Side-chain swaps in an antibody aimed at the TIAM2 PDZ domain

The target is the PDZ domain of human Rho guanine nucleotide exchange factor TIAM2: DVQLTKTGSVCDFGFAVTAQVDERQHLSRIFISDVLPDGLAYGEGLRKGNEIMTLNGEAVSDLDLKQMEALFSEKSVGLTLIARPPD

The starting antibody Fv, numbered sequentially along each chain, is: VH: QVQLVQSGAEVRKPGASVTVSCKTSGYAFRYYAIVWVRQAPGQGLEWMGVIIPKNGATYFAQKFKGRVTLTRDTSTSTVFMELSSLRSDDTAIYYCARPNLVVFGGFLPQSLNFWGQGTLVTVSS VL: DIVMTQSPLSLPVTPGEAASISCRSSQSLLDSDGKTKLDWYLQKPGQSPQLLIYLVSNRATGVPHRFSGSGSGTEFTLKISRVEAEDVGVYYCMQRRKGYTFGQGTKVEIK

Predicted starting complex, target first:
């Protein structure tokens, strides 16, 4: 597992995600789609293809699109995530 | 149900510009990329570019940089593709397509799950 | 840039026969996430393209099991175990490891 715990802008951590949603537009799975090699996330072990299991203590299935958008839009955020390599 | 409905056929002279619209429905517009692909008569498929509606970020195939402009109108859930400095070899059917995953923070090329009906653009003198 | 090459470009078939389409890339399509970024699309006459197979071997929703994909690295194959009349059209492979590049297409038609 990979754990990232940092305060800052998510864009400054240097990663991007893609997410699967269900028919009701609720999140089901989130994947790391890119990680900048010189970024903080890469240094903490995050890699393209990792699946995010929790964000700030919450399971991905308990998050919605607006919460995800807010997280990526905030100027400064405390971020804790747990991620795992692809199967 | 996801739908992508494109604007109607266009005829233009060389040197002009054309805009094709792609109106979407049935999903949360601002979170999914929209990809543009064209097909010249009797030819294969050719990627042009991508727009992420949430922030308007765009990515282009090298061949089309400088000639293609992609924009969106979130209030109408519509993406627009403008191709400038038209030449006769720009005659093609232009498609918009949507992948299946929402994006945050960047772009990743994805499978193209939903397609518009296509828009014929004819460039002739 | 990644070049995609399909063969054959034209494939006449008798209904009920198997069909096989090859696709080769100029570079490995294995990405850093461990996935091989090769899809197949079918464009039936007069229609928009439709996703058929993604990530080499996964059938898209609603795609019949007679379609199967295989391959790795730079060489890939789409097989139709028993061709039906509704399978006519142009088949494209597409790489998406670096942007998008389609093969030239393989026209499948009933002879």

Every structure and outcome here comes from comparing computer predictions, and none has been measured.

Round 1 combines VH Y32W and VH F104E. VH Tyr32 only grazes target Val21 and Gln25. VH Phe104 shares a backbone hydrogen bond with target Val17 and nestles against Val17, Leu65, Met68, Glu69 and Phe72. The prediction is a large regression from the starting design, which is the reference until something beats it. The variant has no reliable pose. Putting a carboxylate in a mostly greasy pocket beside target Glu69 is a plausible cause, though the tryptophan may contribute.

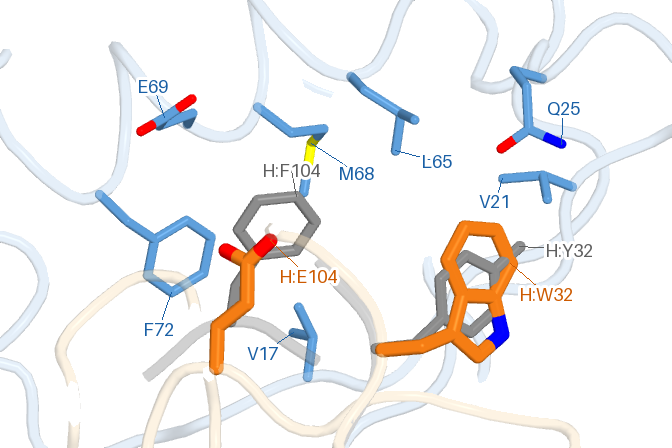
VH F104E and Y32W laid onto the starting pose near target Val17, Gln25 and Phe72, with old side chains gray, new ones orange and target residues blue. These views use one predicted model apiece and draw its polar contacts as dashes; the description keeps to bonds found in a majority of the models.

Round 2 tries VH R30K and VL S32V. VH Arg30 forms a salt bridge with target Glu69, while VL Ser32 brushes target Lys48. We'd expect binding to be far weaker than the reference's. No dependable pose emerges. Lysine keeps the charge but lacks arginine's reach and forked hydrogen-bonding tip, which may matter, as may the branched valine.

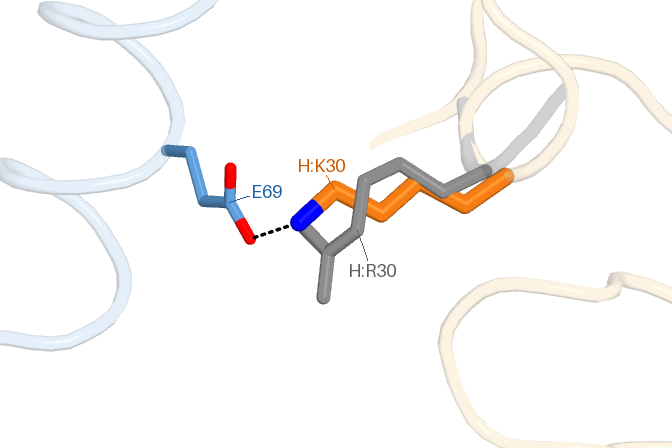
VH R30K beside target Glu69.

Round 3 pairs VH Y31F with VL D33R. VH Tyr31 rests on target Leu65 and Glu69 and hydrogen-bonds to the latter, and VL Asp33 lies against target Lys48. Predicted binding goes down, and the new contacts are uncertain. Losing the tyrosine hydroxyl could hurt, and so could placing a positive charge next to a lysine.

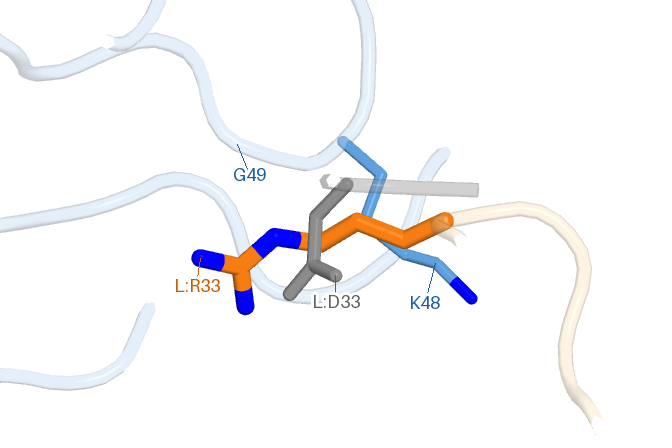
VL D33R beside target Lys48 and Gly49.

Round 4 makes VH Y32W and VL D33W, replacing the tyrosine near target Val21 and Gln25 and the aspartate against target Lys48. Modelled affinity falls. There is no trustworthy pose to inspect, but the added bulk or the lost negative charge may be responsible.

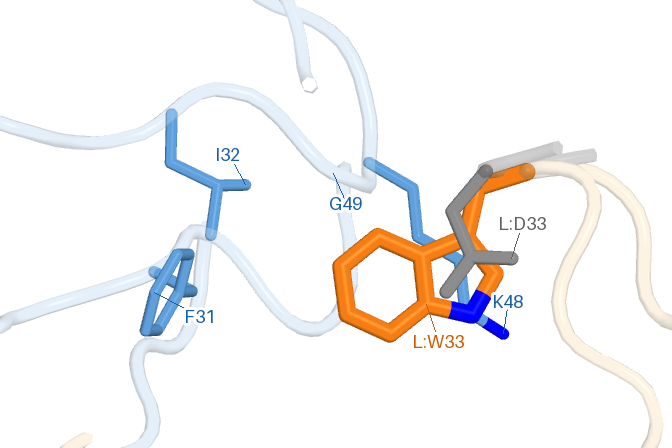
VL D33W with target Phe31, Ile32, Lys48 and Gly49.

Round 5 brings VH Y31R and VH L108M. The tyrosine contacts target Leu65 and Glu69, and the leucine leans on target Thr18 and Ser33. Computed binding worsens sharply, leaving the pose unresolved. Arginine might seem a natural partner for Glu69, but it may be a poor substitute for a ring against Leu65. The methionine's share is unknown.

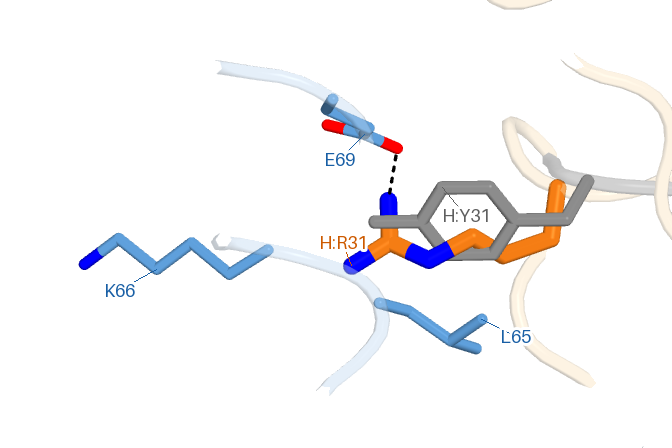
VH Y31R near target Leu65, Lys66 and Glu69.

Round 6 is a single swap, VH Q110E, at a glutamine that just reaches target Thr18. The variant is predicted to associate about as readily as the reference, and the swap is not kept. The glutamate's contact with Thr18 is equally faint, so its charge probably has little to act on here.

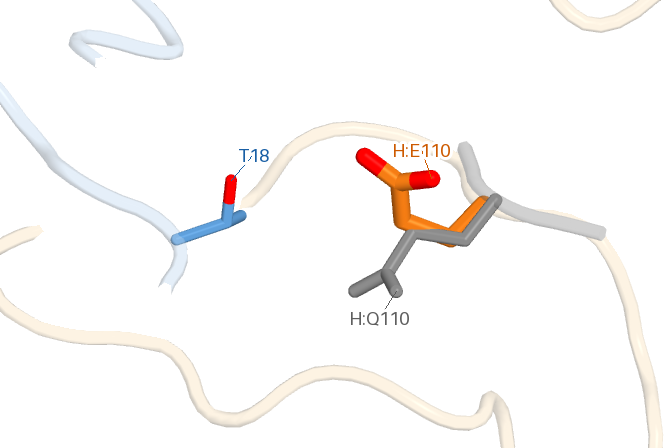
VH Q110E beside target Thr18.

Round 7 tests VH A28T, where the alanine skims target Gln25 and Leu65. The computed result is a regression, with no firm pose. A larger, branched side chain may fit this part of the loop poorly, but such light contacts don't explain the loss.

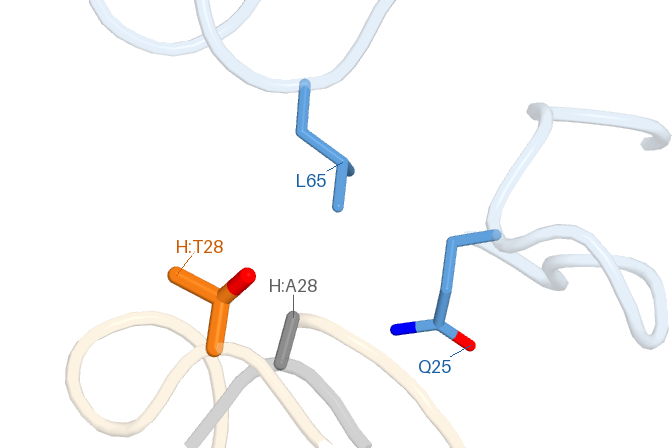
VH A28T near target Gln25 and Leu65.

Round 8 combines VH Y31F and VH F104I, changing the tyrosine bonded to target Glu69 and the phenylalanine among target Val17, Met68 and Phe72. We'd expect much weaker binding than the reference's. The variant cannot be placed with confidence. Both new residues are hydrophobic, so greasiness alone seems insufficient: the hydroxyl at VH 31, the flat ring at VH 104, or both may be needed.

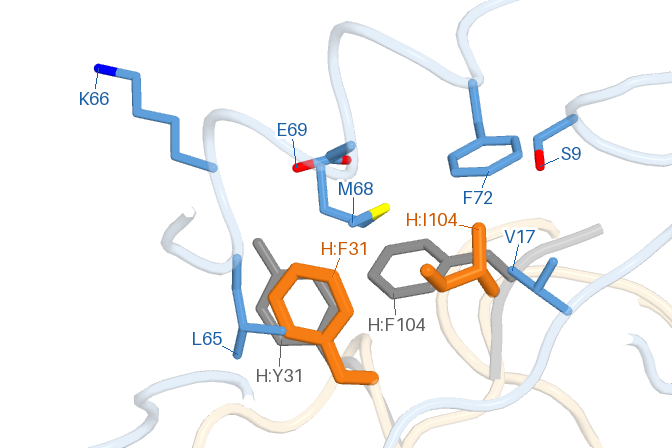
VH F104I and Y31F with target Val17, Leu65, Met68, Glu69 and Phe72.

Round 9 tries VH Y31L and VL D33E, at the ring on target Leu65 and Glu69 and the aspartate by target Lys48. Predicted binding goes down steeply, and no clear pose forms. Leucine offers neither ring nor hydroxyl, which is a likely cost, although the longer acid could also sit badly.

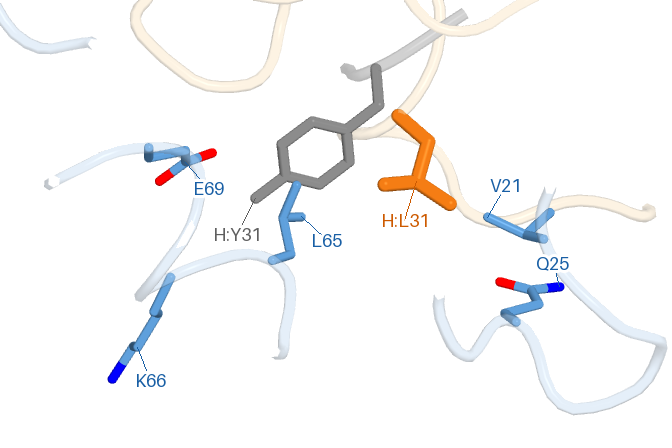
VH Y31L with target Val21, Gln25, Leu65 and Glu69.

Round 10 makes VH Y32L and VL D31L. VH Tyr32 lies at the fringe of target Val21 and Gln25, while VL Asp31 forms a salt bridge with target Lys48. Modelled affinity falls a long way, and the contacts can't be read reliably. Leucine cannot make that salt bridge, a reasonable suspect, but the two swaps aren't separated.

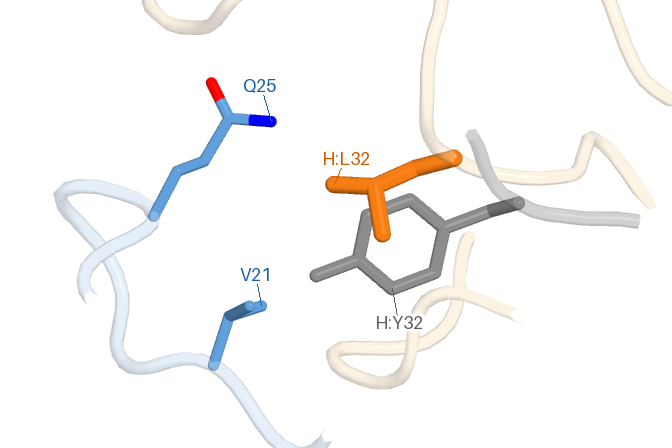
VH Y32L near target Val21 and Gln25.

Round 11 pairs VH V102I with VL S32P. VH Val102 bonds backbone to backbone with target Ala19 and touches Ala19, Val21 and Leu65, while VL Ser32 is marginally in contact with target Lys48. Binding worsens in the prediction, with the pose left uncertain. Isoleucine may crowd a snug site, or proline may distort the VL loop that holds two aspartates against Lys48.

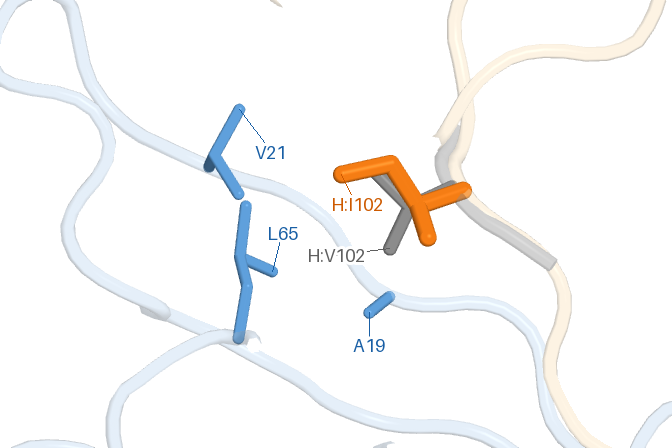
VH V102I among target Ala19, Val21 and Leu65.

Round 12 introduces VH L101E and VL S32G. The leucine lies along target Thr18, Ala19 and Gln20, and the serine grazes target Lys48. The variant is predicted to associate more readily, and it becomes the reference. VH Glu101 rests on Gln20 and hydrogen-bonds to it, while VL Gly32 still hardly meets Lys48. VL Lys37 is no longer close to that like-charged lysine, and VH Val102 loses its packing against Ala19. A polar partner for Gln20 or eased repulsion could each account for the gain.

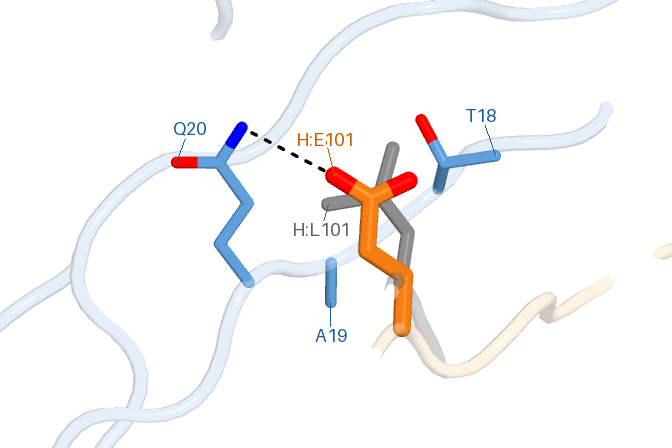
VH L101E along target Thr18, Ala19 and Gln20.

Round 13 tries VH Y32H and VH Q110E. The tyrosine brushes target Val21 and Gln25, and the glutamine now has no consistent target contact. The prediction is an improvement, and both swaps carry forward. VH His32 hydrogen-bonds to target Gln25, and VH Glu110 touches and hydrogen-bonds to target Thr18. VH Glu101 gains contact with Thr18 but gives up its bond to Gln20. The new polar pairings probably help. Q110E was neutral alone, but on a different reference, so the histidine can't take sole credit.

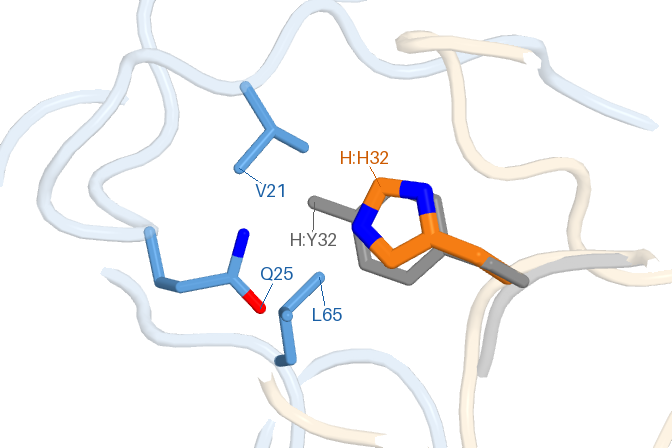
VH Y32H near target Val21, Gln25 and Leu65.

Round 14 combines VH A28I and VH E101D. In this reference VH Ala28 makes a backbone hydrogen bond to target Gln25, and VH Glu101 lies against target Thr18 and Gln20. We'd expect weaker binding. VH Ile28 loses the bond and only skims Gln25, while VH Asp101 keeps both neighbours. Extra contacts, including a salt bridge from VH Lys54 to target Glu69, don't rescue it. As in round 7, branching at VH 28 may be the trouble, though the shorter acid isn't cleared.

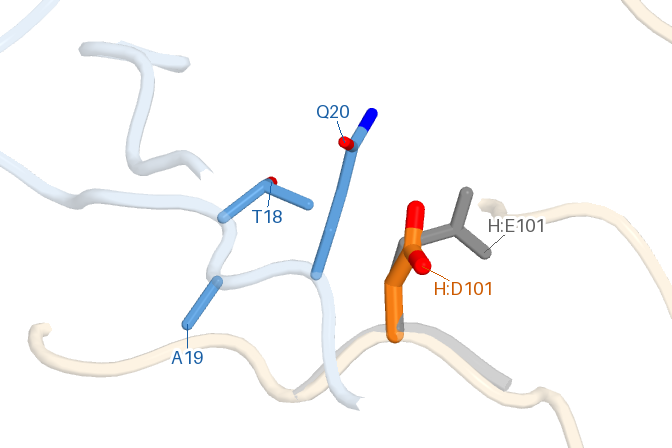
VH E101D along target Thr18, Ala19 and Gln20.

Round 15 makes only VH L108S, at a leucine resting on target Ser33. Predicted binding goes up, making this the new reference. The serine scarcely touches target Thr18 and Ser33. Elsewhere VL Asp31 settles against target Lys48, and VL Lys37 comes near that lysine again. A small polar residue may suit this hydroxyl-bearing patch better than leucine, but the contacts offer no clear explanation.

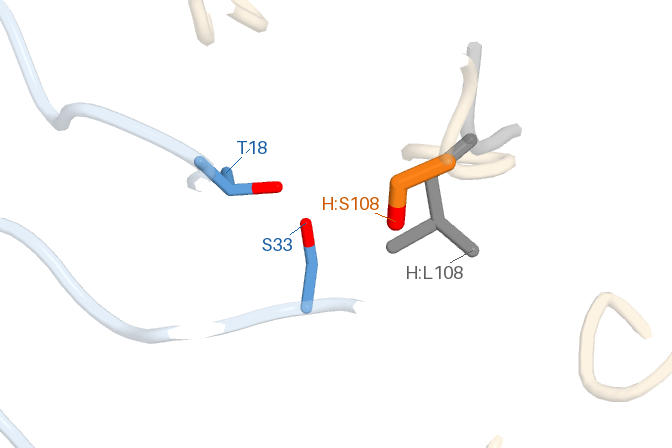
VH L108S near target Thr18 and Ser33.

Round 16 pairs VH Y27R with VH E110Q. VH Tyr27 grazes target Gln25, and VH Glu110 hydrogen-bonds to target Thr18. Modelled affinity stays about level, so the reference stands. VH Arg27 now lies against Gln25, while VH Gln110 keeps touching Thr18 without the bond. VH Val102 and Ser108 gain packing, and VH Glu101 loses some. Gains and losses may cancel, or neither swap may matter much.

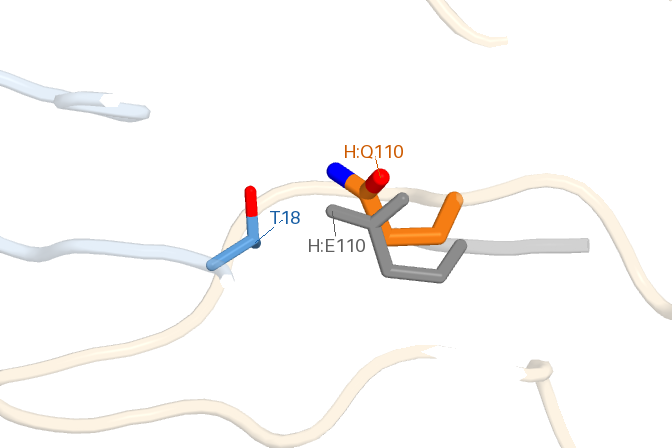
VH E110Q beside target Thr18.

Round 17 tests VH F104Y and VL D31T, changing the ring in the hydrophobic pocket and the aspartate bridged to target Lys48. Computed binding worsens. VH Tyr104 keeps the backbone bond to target Val17 and most pocket contacts, but trades packing on target Leu65 for a hydrogen bond to its backbone. VL Thr31 barely reaches Lys48. The lost salt bridge, a hydroxyl in a greasy site, or both could be the cost.

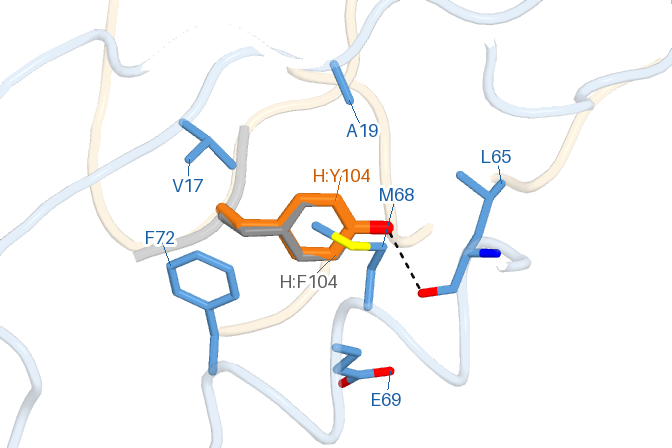
VH F104Y among target Val17, Leu65, Met68, Glu69 and Phe72.

The best design is the one from round 15, predicted to bind far better than the start and with a confidently modelled interface. It carries VH Y32H, L101E, L108S and Q110E, plus VL S32G: VH: QVQLVQSGAEVRKPGASVTVSCKTSGYAFRYHAIVWVRQAPGQGLEWMGVIIPKNGATYFAQKFKGRVTLTRDTSTSTVFMELSSLRSDDTAIYYCARPNEVVFGGFSPESLNFWGQGTLVTVSS VL: DIVMTQSPLSLPVTPGEAASISCRSSQSLLDGDGKTKLDWYLQKPGQSPQLLIYLVSNRATGVPHRFSGSGSGTEFTLKISRVEAEDVGVYYCMQRRKGYTFGQGTKVEIK

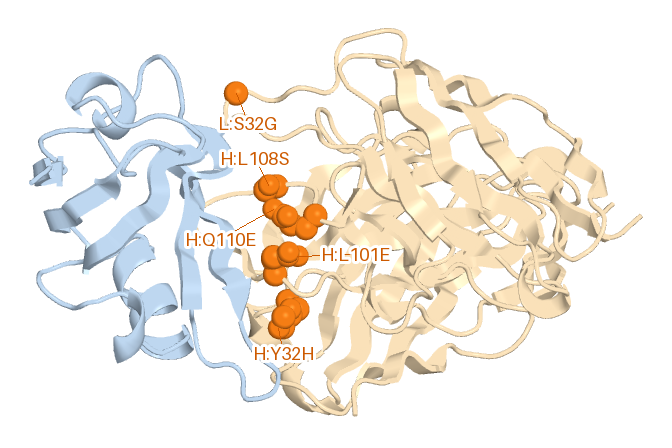
The whole final complex, with the target pale blue, the binder pale orange and side chains that differ from the start as orange spheres.

The predictions favor a VH loop that pairs its backbone with the target's strand at Val17 and Ala19, holding VH Phe104 in the pocket by target Leu65, Met68 and Phe72, and a compact VH Val102 against target Val21 and Leu65. They also favor matching the target's two charged landmarks: VH Arg30 and Tyr31 for Glu69, and VL Asp31 and Asp33 for Lys48. These positions were only changed in pairs of swaps, so their individual weights are inferred.

Around that core, the predictions favor polar or small residues: histidine at VH 32 for target Gln25, glutamates at VH 101 and 110 near target Thr18, serine at VH 108 and glycine at VL 32. Of these, only the serine shows a predicted gain on its own. The changes to avoid are those seen in designs with weaker predicted binding: branched residues at VH 28, tryptophan or leucine at VH 32, replacing VH Tyr31 or Phe104 even with a similar ring, and removing the acids that face target Lys48.